Scientist: The starting design is a nanobody against cob(I)yrinic acid a,c-diamide adenosyltransferase from Alphaproteobacteria. How does it sit?

The target sequence: MNEPKSLLKARRALAKIGGAEAERQIFLCAISDKQKCCKRAEGEAAWKFLKQRMKELRLVGGKSGREAGRPIIQRTKADCLQVCAHGPIAVVWPDNVWYHSCTPPVLERILQQHLIGGEPVEEFRLYPAEGDTLA

The binder sequence: QVQLQESGGGLVQAGGSLRLSCTYSGQISSRSALGWFRQAPGKERETVATIYVLTDYTQYADAVKGRFTISRDNAKDTVYLEMNSLKPEDTAVYYCASRVPAYRYRSEYNWGQGTQVTVSS

Here is the predicted structure of the unmutated complex.
Amino acid sequence: MNEPKSLLKARRALAKIGGAEAERQIFLCAISDKQKCCKRAEGEAAWKFLKQRMKELRLVGGKSGREAGRPIIQRTKADCLQVCAHGPIAVVWPDNVWYHSCTPPVLERILQQHLIGGEPVEEFRLYPAEGDTLA
Amino acid sequence: QVQLQESGGGLVQAGGSLRLSCTYSGQISSRSALGWFRQAPGKERETVATIYVLTDYTQYADAVKGRFTISRDNAKDTVYLEMNSLKPEDTAVYYCASRVPAYRYRSEYNWGQGTQVTVSS
Repeated sequence: MNEPKSLLKARRALAKIGGAEAERQIFLCAISDKQKCCKRAEGEAAWKFLKQRMKELRLVGGKSGREAGRPIIQRTKADCLQVCAHGPIAVVWPDNVWYHSCTPPVLERILQQHLIGGEPVEEFRLYPAEGDTLA
Repeated sequence: QVQLQESGGGLVQAGGSLRLSCTYSGQISSRSALGWFRQAPGKERETVATIYVLTDYTQYADAVKGRFTISRDNAKDTVYLEMNSLKPEDTAVYYCASRVPAYRYRSEYNWGQGTQVTVSS
């Protein structure tokens, strides 16, 4: 029985991005219809930088990056991460580490120190407020 | 296990320059960060400068930006700290360290023995 063309296309697309082999994924809430987490221009700059910089660092599953021992990192633009202030907002999985103020310089530190180097960037790490735990 | 050995410390007058060297032996991961830390008496150890092996990306503490430069010579398995415009506040024991990501995101450090830098006014 032949596999549907659309399923084969999906499987090939997943292979191209190294989807089953990614170490981590960064979700960036940078472009919202309501502009709740940040201004549109800030979000667009952050997302454009993240895409371009990950390509330059060869983190997107290409042959040259694999041969150079580069990790595979997935990146995802999210409409909303339900944290609608002090953006751009990012979360890194599986670490479940959240970041505020994800401008291009902050994203560079996240890429280098956290996504490659394994250590969260504590200066921009977002934690829940202590008074929000229900006592 | 990575072993690290510092050299190049000493006494220098304010405004002077010094270059620290750190040779490393053993297997070093491409995911490692190499760095310089310092500890003055009675103070916590603090990061001075970091270089990431995979990308050669560098980071500096604010107090040393523009005055210190971290670099690597891969052929010699050596990391350097060029220290210019030294101030008495830079007086400390300087440590070389390597950091490698461990399980998930926790880092593991290997430390050198330290080298004393004393800056006289």

Colleague: All structures and binding effects here are computed; none is measured. With each chain numbered sequentially, the binder's CDR2 lies along the target helix bearing Q112, Q113 and I116. CDR3 meets the following loop, around target G118 and E119, while CDR1 reaches target E23.

Scientist: The first trial is L54S+S107R. Binder L54 rests against target R70 and I116, and S107 grazes target G118 and E119. If built, would this beat the reference, our best design so far?

Colleague: Probably not; it would fall far short. No reliable pose emerges. Serine may surrender useful nonpolar contact, or arginine may crowd the loop.

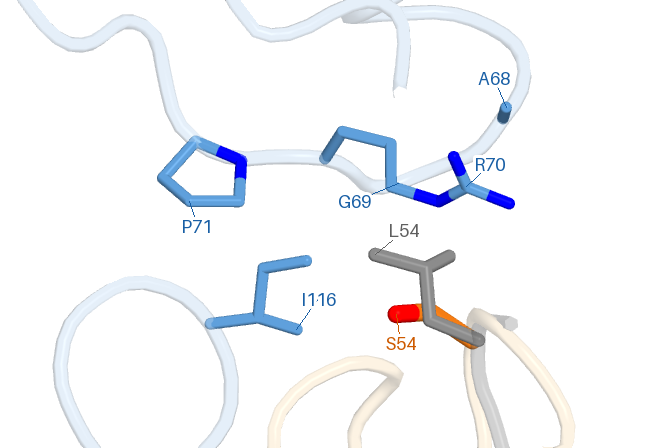
L54S near target R70 and I116, with the old side chain gray, the new one orange and target residues blue. Only one of the repeated predictions is pictured each time, with dashes for its possible hydrogen bonds; the description keeps to bonds found in a majority of the models.

Scientist: In R31Y+T55Y, binder R31 starts with a salt bridge to target E23 and hydrogen bonds to the target backbone at L115 and I116. T55 hydrogen-bonds to target Q112. Is it true that predicted recognition suffers?

Colleague: True, and badly, leaving no dependable placement. Tyrosine cannot supply arginine's charge, and may be too bulky at 55.

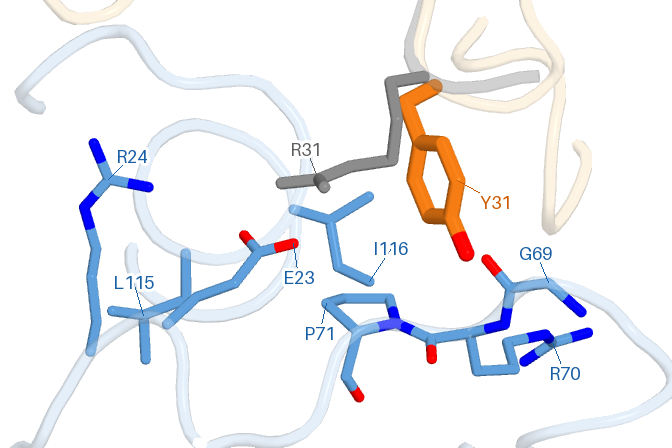
R31Y laid onto the earlier pose, near target E23, L115 and I116.

Scientist: T55G+Y105L changes that same threonine and a tyrosine touching target D95. Is the predicted binder stronger or weaker?

Colleague: Much weaker, with its position uncertain. Glycine has no hydroxyl for target Q112, and leucine lacks the broad ring; either could matter.

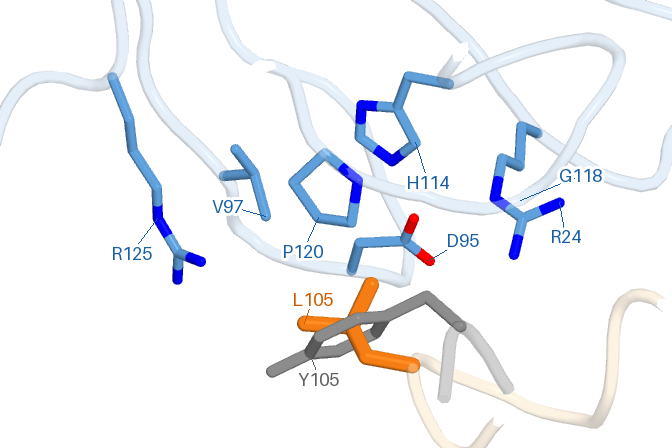
Y105L near target D95 and V97.

Scientist: Take Y57S+R99E. Binder Y57 lies against target E108 and Q112, and R99 forms a salt bridge with target E119. Does the variant lose predicted affinity?

Colleague: Yes, a great deal, and it has no convincing pose. Glutamate would plausibly repel target E119, while serine covers little of the helix.

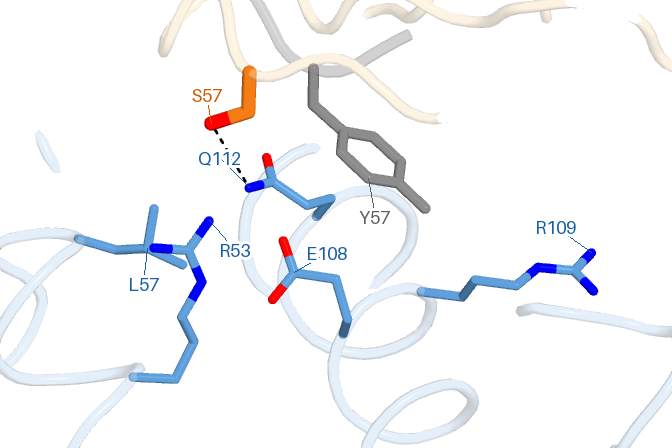
Y57S near target E108 and Q112.

Scientist: R31Q+P101N replaces the binder's partner for target E23 and a proline lying on target G117 and G118. Is it expected to hold on more tightly?

Colleague: Seemingly not; its grip loosens sharply, and its placement is unresolved. Glutamine lacks the charge, and losing proline may relax CDR3 where it approaches the glycines.

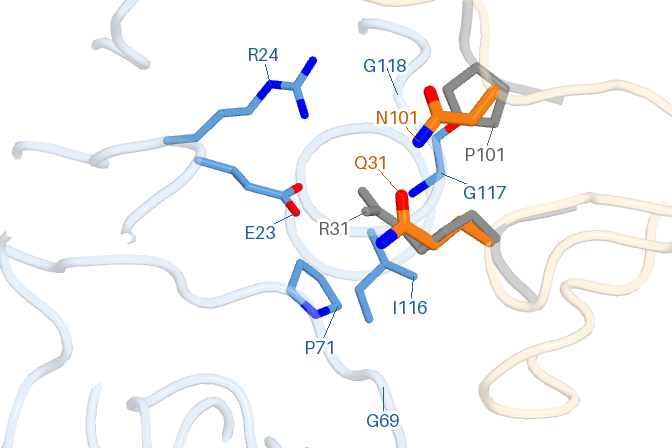
R31Q and P101N near target E23, G117 and G118.

Scientist: In T55Y+Y57N, both original residues contact target Q112. Does it improve or worsen predicted binding?

Colleague: It worsens it greatly. There is no trustworthy pose, but swapping small for large and large for small may spoil the fit along the helix.

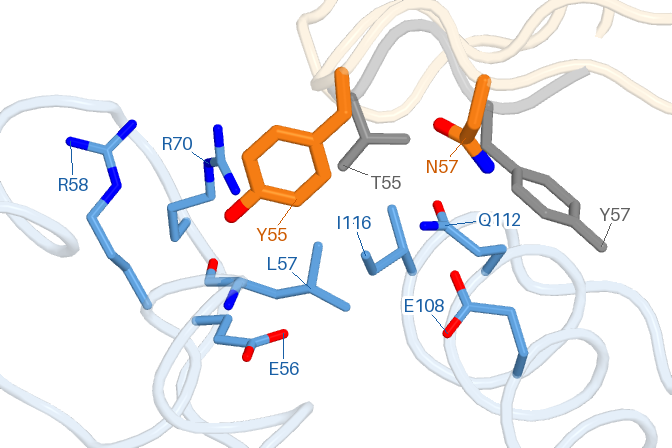
T55Y and Y57N laid onto the earlier pose, near target E108 and Q112.

Scientist: Now Y52F+Y103G. Binder Y52 sits against target Q113 and G117, while Y103 has no consistent contact. Would this outperform the reference?

Colleague: Most likely, yes, and both replacements carry forward. F52 keeps the same partners, and G103 brushes target R24. Binder R104 now meets target P94 and D95, and Y105 hydrogen-bonds to that aspartate's backbone. Removing a bulky ring may let CDR3 settle, though the lost hydroxyl at 52 could also contribute.

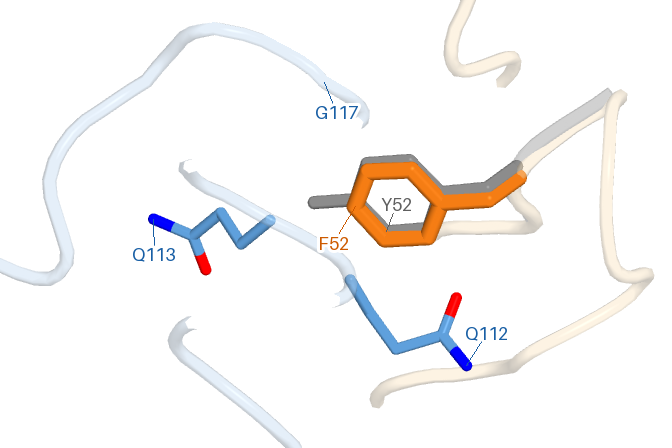
Y52F near target Q113 and G117.

Scientist: R31S+Q59N changes the arginine paired with target E23 and a glutamine that, in the reference, hydrogen-bonds to target Q113. Is it fair to expect impaired recognition?

Colleague: Yes, severely impaired, without a credible pose. Both side chains become shorter and may no longer reach their partners.

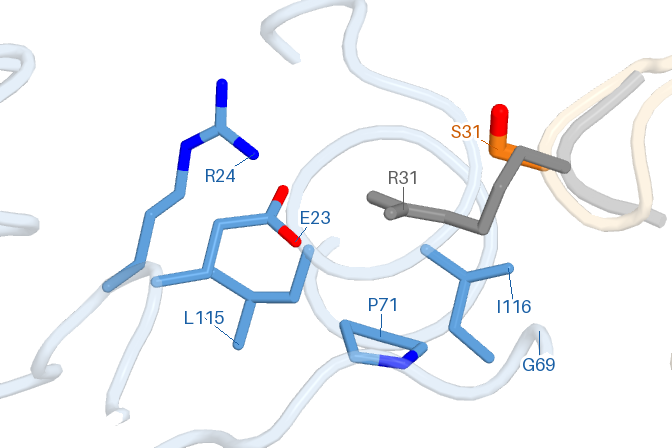
R31S laid onto the earlier pose, near target E23 and I116.

Scientist: With S30Q+Y109K, binder S30 initially hydrogen-bonds to the backbone of target G69, and Y109 skims target E119. Stronger or weaker in the prediction?

Colleague: Weaker. Neither new residue keeps a stable contact. Binder R104 gains a backbone hydrogen bond to target R24, but P101 leaves target G118 and Y105 loses its bond to target D95. These peripheral changes may disturb how CDR3 sits.

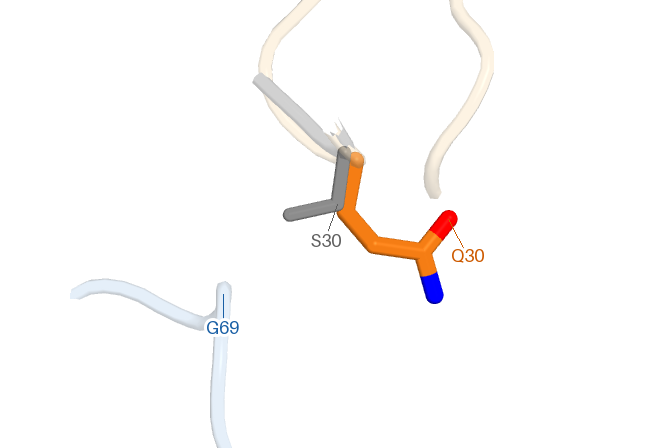
S30Q near target G69.

Scientist: R31Y+Y105F alters the arginine that bridges to target E23 and the tyrosine bonded to target D95's backbone. Does computed affinity drop?

Colleague: Yes, steeply. Y31 retains only target P71, losing the salt bridge and backbone bonds. F105 loses its hydrogen bond too, although it touches target D95, V97, P120 and L134. Binder S30's bond to target G69 and P101's contact with target G118 also disappear. The added nonpolar contact apparently cannot compensate.

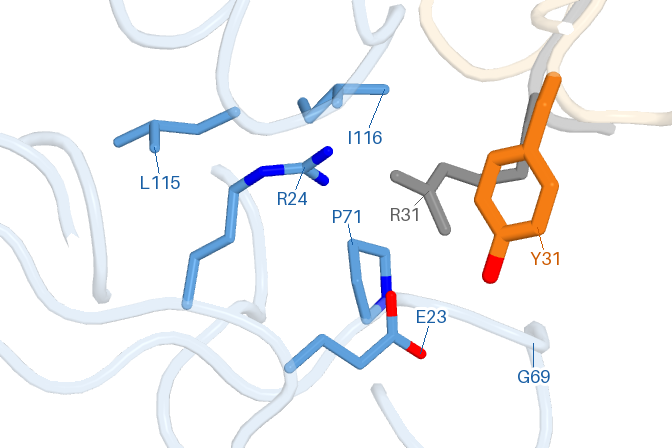
R31Y near target E23 and P71.

Scientist: Consider F52S+L54I. Binder F52 covers target Q113 and G117, and L54 meets target R70 and I116. Is a tighter hold predicted?

Colleague: No, a far looser one, with no clear placement. Serine gives up the ring's flat surface, and isoleucine branches nearer the backbone, which may fit poorly.

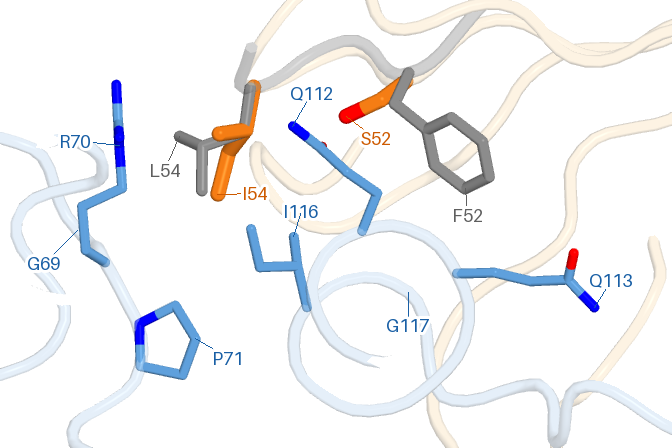
L54I and F52S near target R70, Q113, I116 and G117.

Scientist: L54H+Y57T replaces that leucine and the tyrosine beside target E108 and Q112. Is modelled binding better or worse?

Colleague: Far worse, and the pose is doubtful. Histidine brings polarity beside target I116, while threonine may be too small to cover the helix.

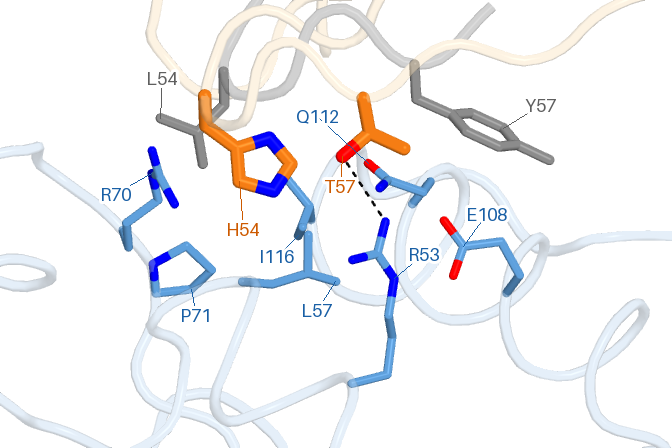
L54H and Y57T near target R70, E108, Q112 and I116.

Scientist: In R99Y+R104I, binder R99 has its salt bridge to target E119, and R104 leans on target P94 and D95. Would this variant beat the reference?

Colleague: Most likely, yes, so both replacements join the reference. The pose shifts: Y99 hydrogen-bonds to target E119, and I104 lightly touches target D95, V97 and R125. Binder F52 and P101 also reach target E119, and L54 gains target G69. Binder S30 loses its bond, while R31 leaves target P71 and the like-charged R24. Closer packing and less repulsion may explain the gain, but neither replacement is isolated.

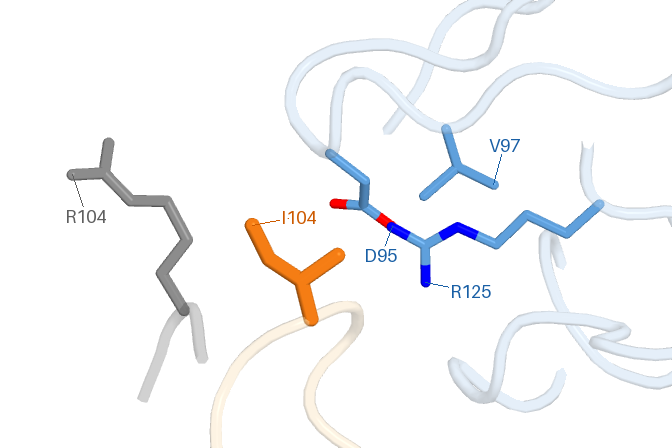
R104I near target D95, V97 and R125, with the old binder laid onto the new pose.

Scientist: Next is R31Y+G103F. Binder R31 still pairs with target E23, and G103 now makes a backbone-to-backbone hydrogen bond with target G118. Is predicted recognition harmed?

Colleague: Yes, greatly, and no firm pose remains. The charge pair is removed, and a ring at 103 may obstruct the close backbone approach of this arrangement.

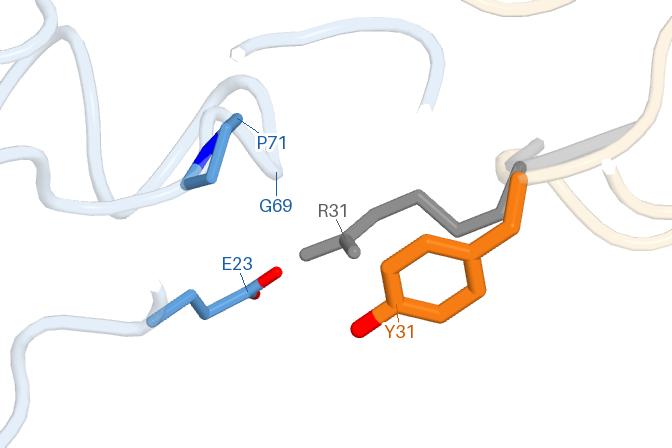
R31Y laid onto the earlier pose, near target E23, G69 and P71.

Scientist: Y57F+Y99R changes one tyrosine touching target Q112 and another hydrogen-bonded to target E119. Should we expect a stronger binder or a weaker one?

Colleague: A much weaker one. F57 touches target E108 and Q112, and R99 restores the salt bridge. The pose shifts, returning binder S30 to target G69 and R31 to target P71 and R24. F52 loses target G117 and E119, and L54 loses target G69. This suggests Y99 supports the newer pose, though Y57's hydroxyl may matter too.

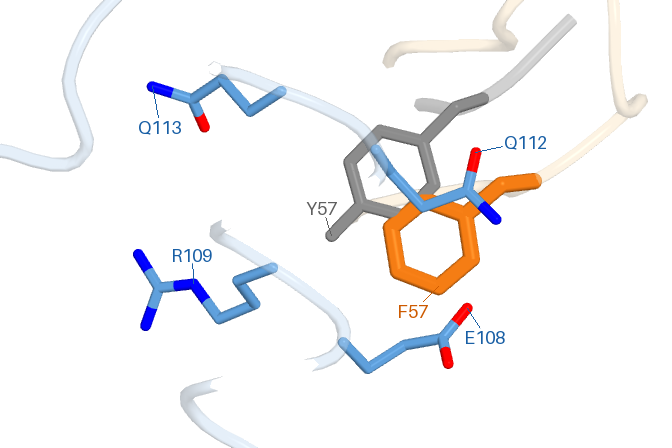
Y57F near target E108 and Q112.

Scientist: Which design is best overall?

Colleague: Y52F+R99Y+Y103G+R104I, predicted to bind far better than the start, with a confidently modelled interface.

Its sequence: QVQLQESGGGLVQAGGSLRLSCTYSGQISSRSALGWFRQAPGKERETVATIFVLTDYTQYADAVKGRFTISRDNAKDTVYLEMNSLKPEDTAVYYCASYVPAGIYRSEYNWGQGTQVTVSS

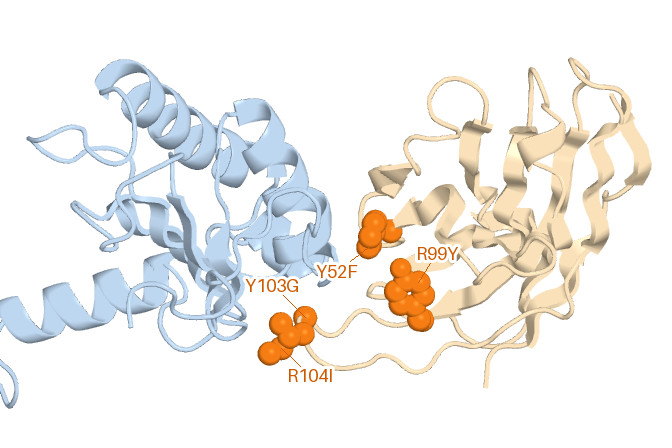
The final complex, with the target pale blue, the binder pale orange and side chains differing from the start as orange spheres.

Scientist: What does this target want from a binder?

Colleague: The predictions favor arginine at binder position 31 for target E23. Along CDR2, they favor an aromatic ring at 52 over target Q113 and G117, leucine at 54 against target G69 and R70, and small, polar T55 with Y57 at target Q112. In CDR3, they favor tyrosine at 99 bonding to target E119, proline at 101 against the glycines, and glycine at 103 meeting target G118's backbone. I104 accompanies that arrangement but makes little contact.

They argue against removing R31's charge, shrinking the rings at 52 and 57, adding bulk at 55 or 103, or placing an acid opposite target E119. Because replacements come in pairs, each individual preference remains an inference.